# Reshaping a minibinder's interface with a CIA30 domain

The surface covered by this binder was a patch of β-strands and adjoining loops, with exposed hydrophobic side chains among charged ones. It belonged to the target, an NADH:ubiquinone oxidoreductase intermediate-associated protein 30 (CIA30) domain-containing protein.

Target sequence: MTLTFTDPSEQQRWYAVDDGVMGGESHSGFRIEAGSGCFYGEVSLENGGGFASVRREPDHIEPLLTQGEGIRLRVRGDGRTYQLRLKSTALEDASAYRVTFTPTKDEWETWDFPWHSFEAVRRGTLLTSAPPLDPHTIHQLGFLIADRTAGSFALYVFRLTELS

Starting binder, 74 residues in four helices: MKITEEELELFKIAKRQSESLDLYYDITGSNEEEIEKKYKKIMKFIEENPDLYKELKTTSYREAVKKKKERLNQ

Folding the sequences together gives this model.
Amino acid sequence: MTLTFTDPSEQQRWYAVDDGVMGGESHSGFRIEAGSGCFYGEVSLENGGGFASVRREPDHIEPLLTQGEGIRLRVRGDGRTYQLRLKSTALEDASAYRVTFTPTKDEWETWDFPWHSFEAVRRGTLLTSAPPLDPHTIHQLGFLIADRTAGSFALYVFRLTELS
Amino acid sequence: MKITEEELELFKIAKRQSESLDLYYDITGSNEEEIEKKYKKIMKFIEENPDLYKELKTTSYREAVKKKKERLNQ
Repeated sequence: MTLTFTDPSEQQRWYAVDDGVMGGESHSGFRIEAGSGCFYGEVSLENGGGFASVRREPDHIEPLLTQGEGIRLRVRGDGRTYQLRLKSTALEDASAYRVTFTPTKDEWETWDFPWHSFEAVRRGTLLTSAPPLDPHTIHQLGFLIADRTAGSFALYVFRLTELS
Repeated sequence: MKITEEELELFKIAKRQSESLDLYYDITGSNEEEIEKKYKKIMKFIEENPDLYKELKTTSYREAVKKKKERLNQ
């Protein structure tokens, strides 16, 4: 399984899910830039807000179902803290599996997330009785920033592969 | 699927609003009563279209529109 960002049409598969529904002022987007994806935007803490996120539409996710021990992510961050979130058919719709990571500012680095490192959550609560993440149940992935810090952010994603 | 393109777009907006409310509750906390009121209103609309909701958990809106256009052109 490999998700790359060399095809510009990949940009159209991503949509923002930000904090505006209840009056938050955070904004985000996803763009293709020089062969990488970029989750970018600005976090605002005003009006009870404090998050921005993007999700990839759920089609063409089946490569995550083949082999591997987890997800390998090649990224260049800005020193802010992000989550990789996975939607699963084993969980209720408001739930997700997540990992949290803080890439070193302005460095390309590789992050390995074994399947067992993902935690199931729903509405801020850890679901301790949820099953371990089964990669065959994954139908959507996304990135989120909610690190209690206002300001601009950018996370460059060169590729996402299986962890062998 | 017997839904119009306009109805599919409204459904897409509602589902994305429900996703934002899920995260709002998760990340910011605290206005539980107003969040639940808005969430119930949005989910009622989504639940009135159960076959579409089930399909779009694993199919993109772009693919759903493409399938609809292909049927109309045949």

Every structure and binding effect described here was computed, not measured. A script made substitutions in the parent sequence, meaning the best design so far. Target residues are labelled as such, and all others are the binder's.

## Helix 4 and the face of helix 1

The first variant was Tyr61Phe + Leu72Glu, both in helix 4. The backbone of Tyr61 had hydrogen-bonded to target Glu57, while Leu72 had no lasting contact. Given this pair, the model expected improved binding, and the variant became the parent sequence. Phe61 only grazed target Glu57 and Glu72 found no partner, so the contacts did not explain the gain.

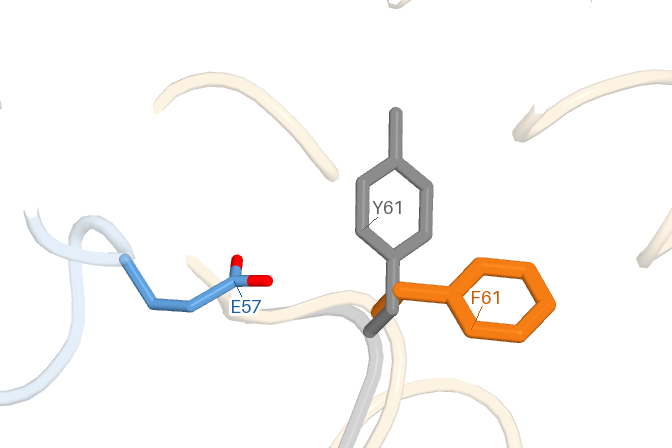
Tyr61Phe beside target Glu57, with the old side chain gray, the new one orange and the target blue. Each close-up shows one of several predicted models, with close polar atoms joined by dashes; only those that persist from model to model count as bonds in the text.

Gln17Met + Asp26Glu altered helix 1. Gln17 had rested on target Val21, and Asp26 had formed a salt bridge with target Arg85 and a hydrogen bond to the backbone of target Gly124. This form was predicted to grip about as tightly, and the parent sequence stayed. Met17 still met target Val21, while the longer Glu26 bridged target Arg85 and Arg98 but lost the hydrogen bond, possibly an even trade.

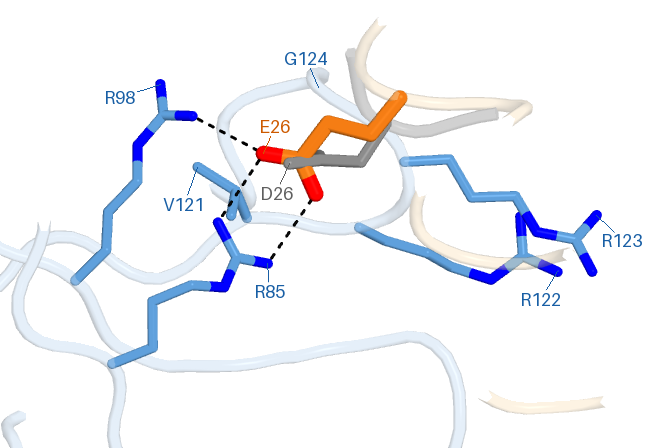
Asp26Glu among target Arg85, Arg98, Arg123 and Gly124.

In Leu21Arg + Ile27Leu + Arg62Asp, Leu21 had covered target Val21 and Met22, Ile27 had lain against target Phe51, Leu144 and Ala146, and Arg62 had skimmed target Gln12. The variant was predicted to be strongly affinity-lowering. It could not be placed reliably on the target. A charge on the hydrophobic patch was a plausible cause, though no substitution was tested alone.

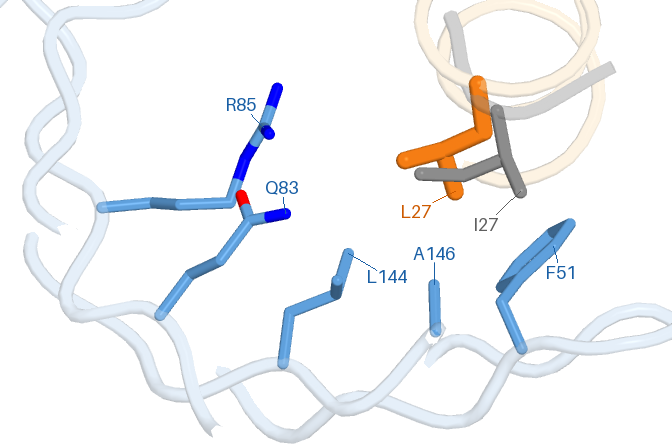
Ile27Leu near target Phe51, Leu144 and Ala146.

## Around helix 3 and the following loop

Asn31Asp + Lys57Gly changed a loop residue with no stable contact and a helix 3 lysine, which had paired with target Asp93 and hydrogen-bonded through its backbone to target His139. The model expected greatly diminished binding. No dependable complex emerged, perhaps because glycine removed the salt bridge and loosened the helix, although Asp31 may have contributed.

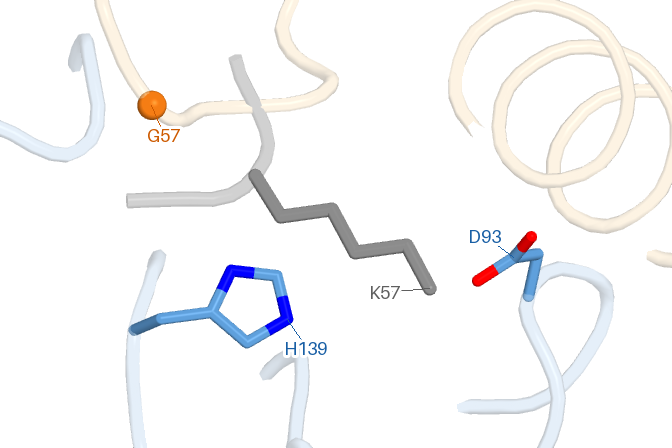
Lys57Gly near target Asp93 and His139, overlaid on the parent sequence's pose.

Ser60Asn replaced a loop serine that had touched target Glu57 and hydrogen-bonded to target Asp59 through both backbone and side chain. The Ser60Asn form was predicted to hold the target far less tightly. Its placement was uncertain, and the larger amide may not have fitted where the hydroxyl had.

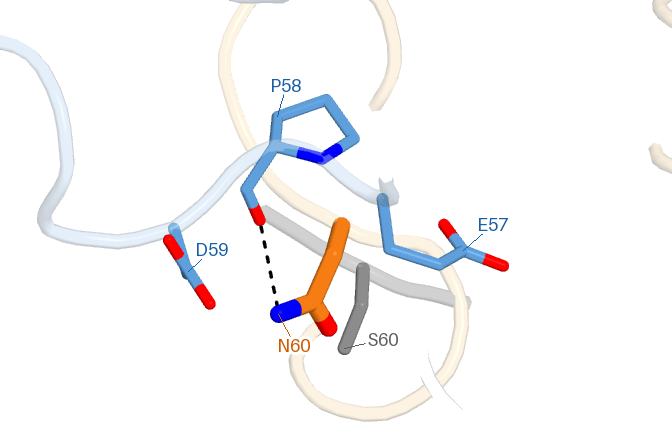
Ser60Asn beside target Glu57, Pro58 and Asp59.

Tyr53Asn removed a helix 3 ring that had leaned on target Asp93 and hydrogen-bonded to it. The prediction classed it as roughly affinity-preserving, and it was not carried forward. Asn53 hardly reached target Asp93, suggesting that the tyrosine's contact was dispensable.

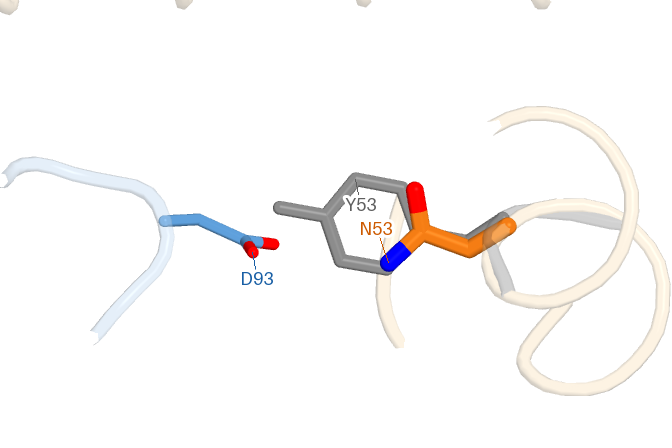
Tyr53Asn beside target Asp93.

## The target's strands and their acidic rim

Glu19Gln + Leu23Met + Tyr39Asp came next. Glu19 had lain across target Tyr15, Val17 and Arg55, hydrogen-bonding to the tyrosine and pairing with the arginine. Leu23 had nestled against target Val17, Phe51 and Leu144, and Tyr39 in helix 2 had brushed target Ala94 and Arg123. Given these substitutions, binding was expected to fall sharply. No convincing arrangement was found. A lost salt bridge, altered packing or a destabilized helix 2 could each have been responsible.

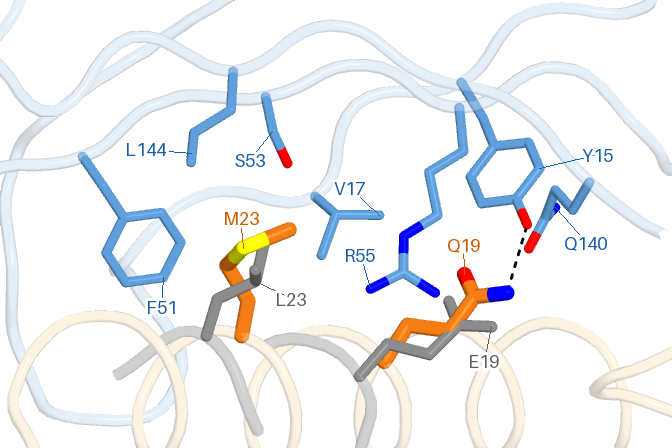
Leu23Met and Glu19Gln against target Tyr15, Val17, Phe51, Arg55 and Leu144.

Ser60Asp returned to the serine that touched target Glu57 and Asp59. This form's modelled grip was far weaker, with no trustworthy position on the target. Repulsion between acids was possible, but neutral asparagine had also fared badly, so size or hydrogen-bond geometry better fitted both results.

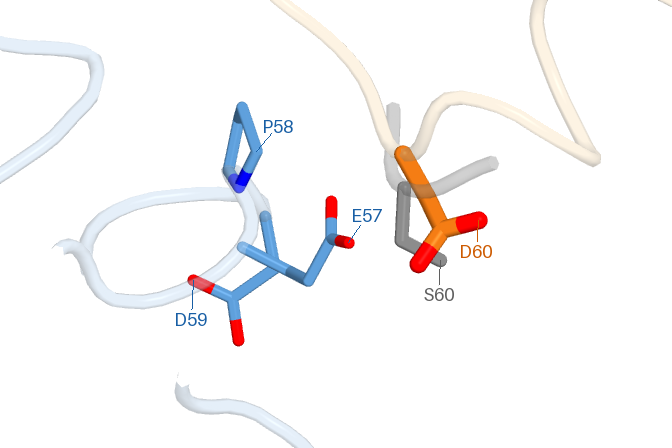
Ser60Asp beside target Glu57, Pro58 and Asp59.

In Leu23Phe + Ile35Leu + Glu63Tyr, Leu23 had contacted target Val17, Phe51 and Leu144, Ile35 in helix 2 had rested on target Met22, and Glu63 in helix 4 had grazed target Asp59. The variant was computed to be severely affinity-lowering. Its contacts could not be assigned, but a phenyl ring may have overfilled the space that leucine occupied.

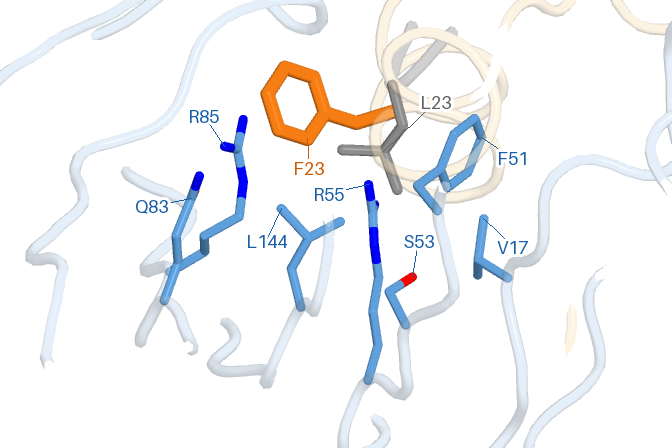
Leu23Phe among target Val17, Phe51 and Leu144, overlaid on the parent sequence's pose.

## The target's glycine-rich loop

Thr28Ile changed a residue late in helix 1 that had only skimmed target Gly48. The model expected improved binding, and this variant became the parent sequence. Ile28 settled against target Phe51, probably helping by covering more of that ring with a nonpolar side chain. Elsewhere, Asp26 gained a hydrogen bond to the backbone of target Arg123, while Lys38 lost one to that of target Val21.

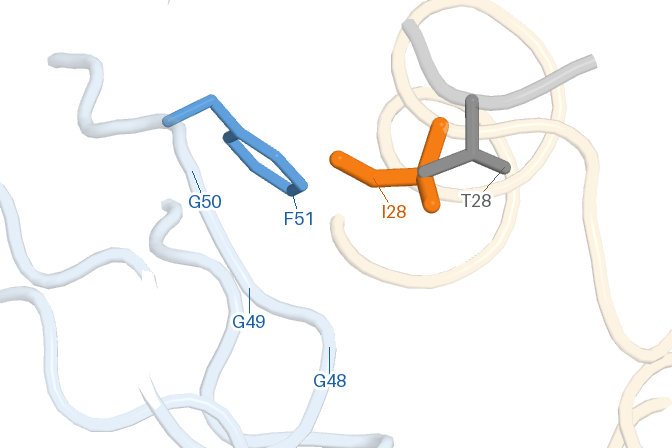
Thr28Ile beside target Gly48, Gly49, Gly50 and Phe51.

In Ser18Ala + Tyr24Gln + Ile46Leu, only Tyr24 had made steady contacts, touching target Met22, Gly48 and Phe51 and hydrogen-bonding to the glycine's backbone. This form was predicted to grip more tightly, and all three substitutions entered the parent sequence. Gln24 kept the hydrogen bond and the contacts with target Met22 and Phe51, so the ring seemed unnecessary. Ala18 and Leu46 stayed off the interface but may have steadied their helices, leaving the credit unresolved.

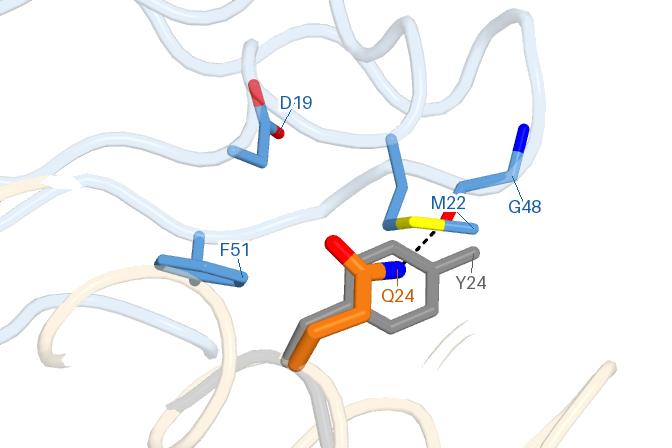
Tyr24Gln among target Asp19, Met22, Gly48 and Phe51.

## The flanks of helix 1

Tyr25Phe + Lys57Gly altered Tyr25, which had lain against target Arg123, and the lysine that engaged target Asp93 and His139. The prediction marked the variant as strongly affinity-lowering. Phe25 kept its contact, but Gly57 held none, and the salt bridge from Glu36 to target Arg123 disappeared. Both variants containing Lys57Gly had now fallen steeply, which implicated it without isolating it.

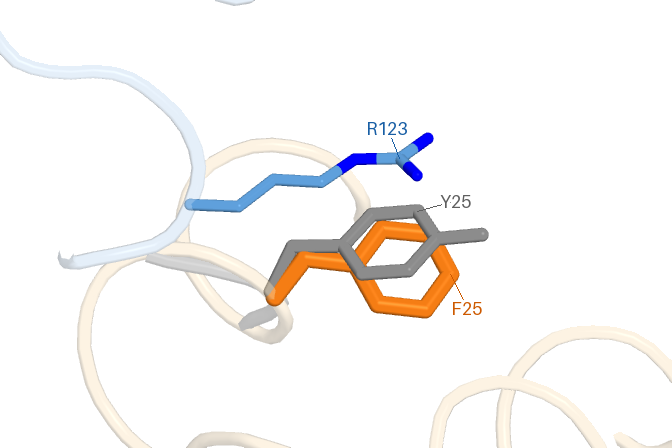
Tyr25Phe beside target Arg123.

In Lys15Ile + Gln17Glu + Glu19Tyr, Lys15 had brushed target Tyr15, Gln17 had rested on target Val21, and Glu19 had bonded to target Tyr15 and Arg55. Given this set, the model expected diminished binding. Ile15 lost touch and Glu17 scarcely reached target Val21. Tyr19 lay on target Val17 and Arg55 without the hydrogen bond or salt bridge, suggesting that bulk could not replace the carboxylate.

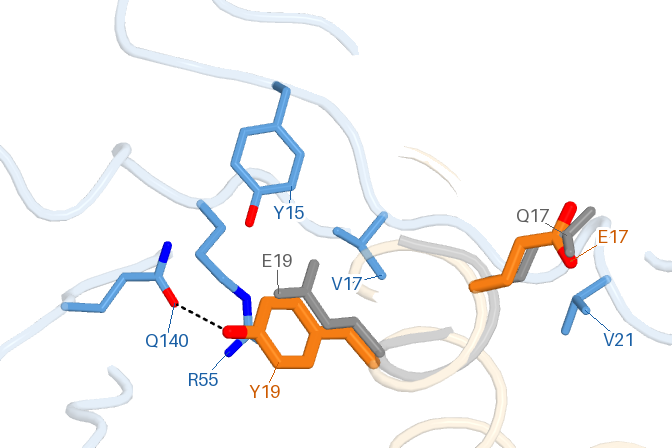
Glu19Tyr and Gln17Glu near target Tyr15, Val17, Val21 and Arg55.

Asp22Tyr + Ile28Met + Glu34Tyr replaced residues that had touched, respectively, target Ala94, target Gly50 and Phe51, and, faintly, target Met22. This form was predicted to grip less tightly. Tyr22 kept its partner, Met28 added target Gly49, and Tyr34 pressed on target Met22. However, Gln17, Glu19 and Lys38 lost packing, so the larger side chains may have shifted the binder.

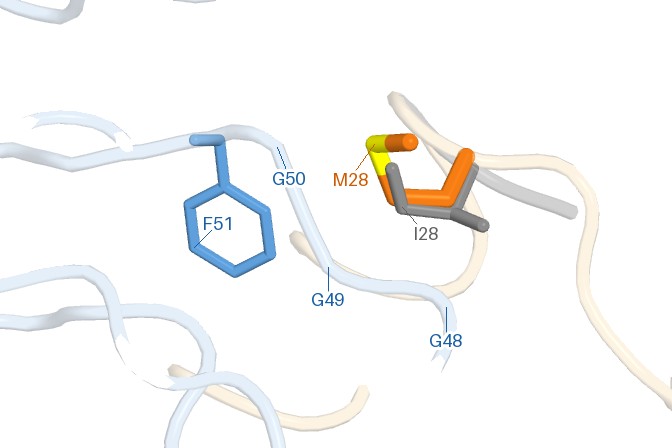
Ile28Met beside target Gly48, Gly49, Gly50 and Phe51.

## Around target Met22

Ile35Leu, previously tried in combination, now changed this neighbour of target Met22 alone. It was computed to be about affinity-preserving, and the parent sequence was retained. Leu35 kept the contact, although Glu36 lost its salt bridge to target Arg123. This tolerance suggested that the earlier loss had come from Leu23Phe or Glu63Tyr.

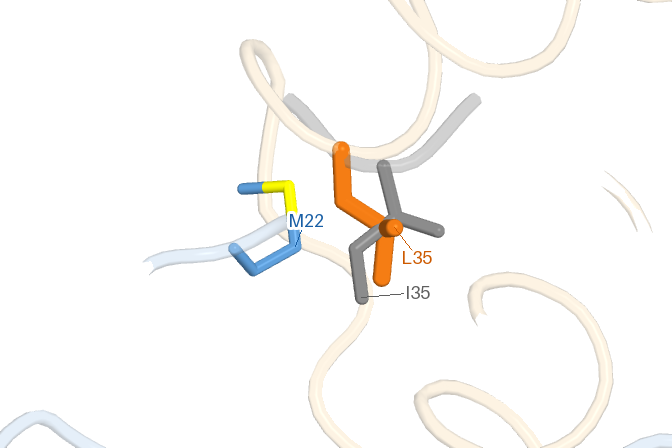
Ile35Leu against target Met22.

In Leu21Gly + Tyr39Leu + Met43Phe, Leu21 had covered target Val21 and Met22, Tyr39 had grazed target Arg123, and Met43 in helix 2 had no lasting contact. The model expected much weaker binding and gave no reliable complex. Glycine probably cost both hydrophobic cover and helix stability, though the other substitutions could have disturbed the fold.

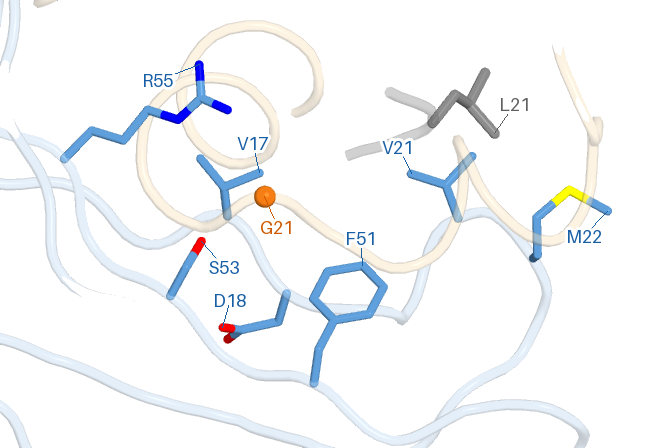
Leu21Gly near target Val21 and Met22, overlaid on the parent sequence's pose.

Gln24Ser + Tyr39Asp + Thr59Val replaced the glutamine that engaged target Met22, Gly48 and Phe51. Tyr39 and the loop residue Thr59 had only brushed target Arg123 and Pro58, respectively. This form's predicted grip was far looser, and its position was unresolved. Serine may have been too short, but every variant that replaced Tyr39 had fared very poorly, hinting also at a structural role for that tyrosine.

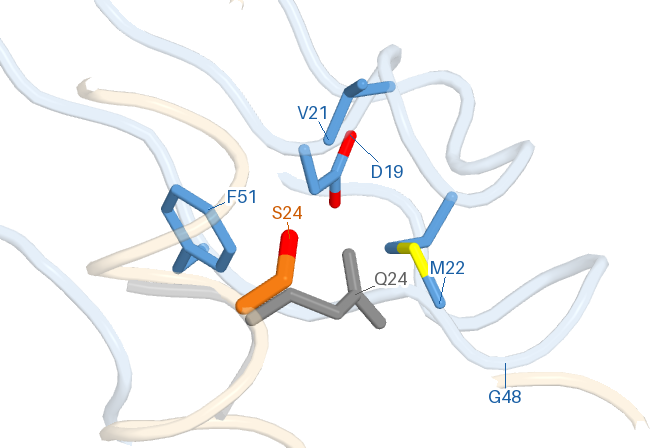
Gln24Ser near target Met22, Gly48 and Phe51.

## The whole interface

The best design carried Ser18Ala + Tyr24Gln + Thr28Ile + Ile46Leu + Tyr61Phe + Leu72Glu. It was predicted to bind far better than the starting binder, with a confidently modelled interface.

Final sequence: MKITEEELELFKIAKRQAESLDLQYDIIGSNEEEIEKKYKKIMKFLEENPDLYKELKTTSFREAVKKKKERENQ

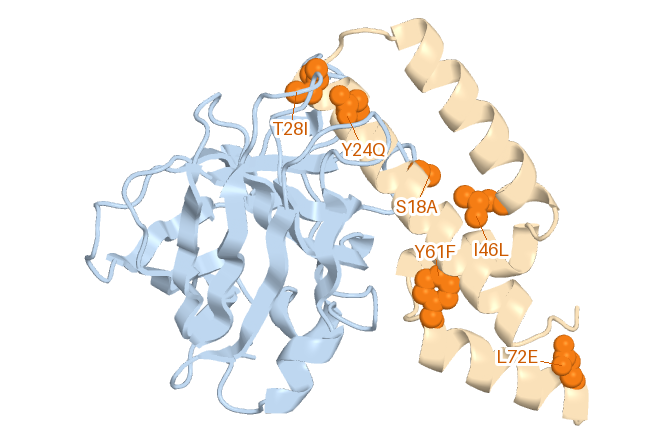
The final complex, with the target pale blue, the binder pale orange and the side chains that differ from the start as orange spheres.

The predictions favored a binder anchored by helix 1, with aliphatic Leu21, Leu23, Ile27 and Ile28 covering target Val17, Val21, Met22, Phe51 and Leu144, and Gln24 reaching the backbone of target Gly48. Around that core they favored complementary charges: Glu19 for target Arg55, an acid at position 26 for target Arg85, and Lys57 for target Asp93. Position 60 preferred a small serine to asparagine or aspartate, whereas position 35 accepted leucine and position 53 accepted asparagine.

On the less direct evidence of combined substitutions, the predictions argued against glycine at positions 21 and 57, arginine at 21, replacing Leu23 or Tyr39, and removing the charge at 19. Extra contacts did not always help, and the one gain traceable to a single substitution came from placing a nonpolar side chain against target Phe51.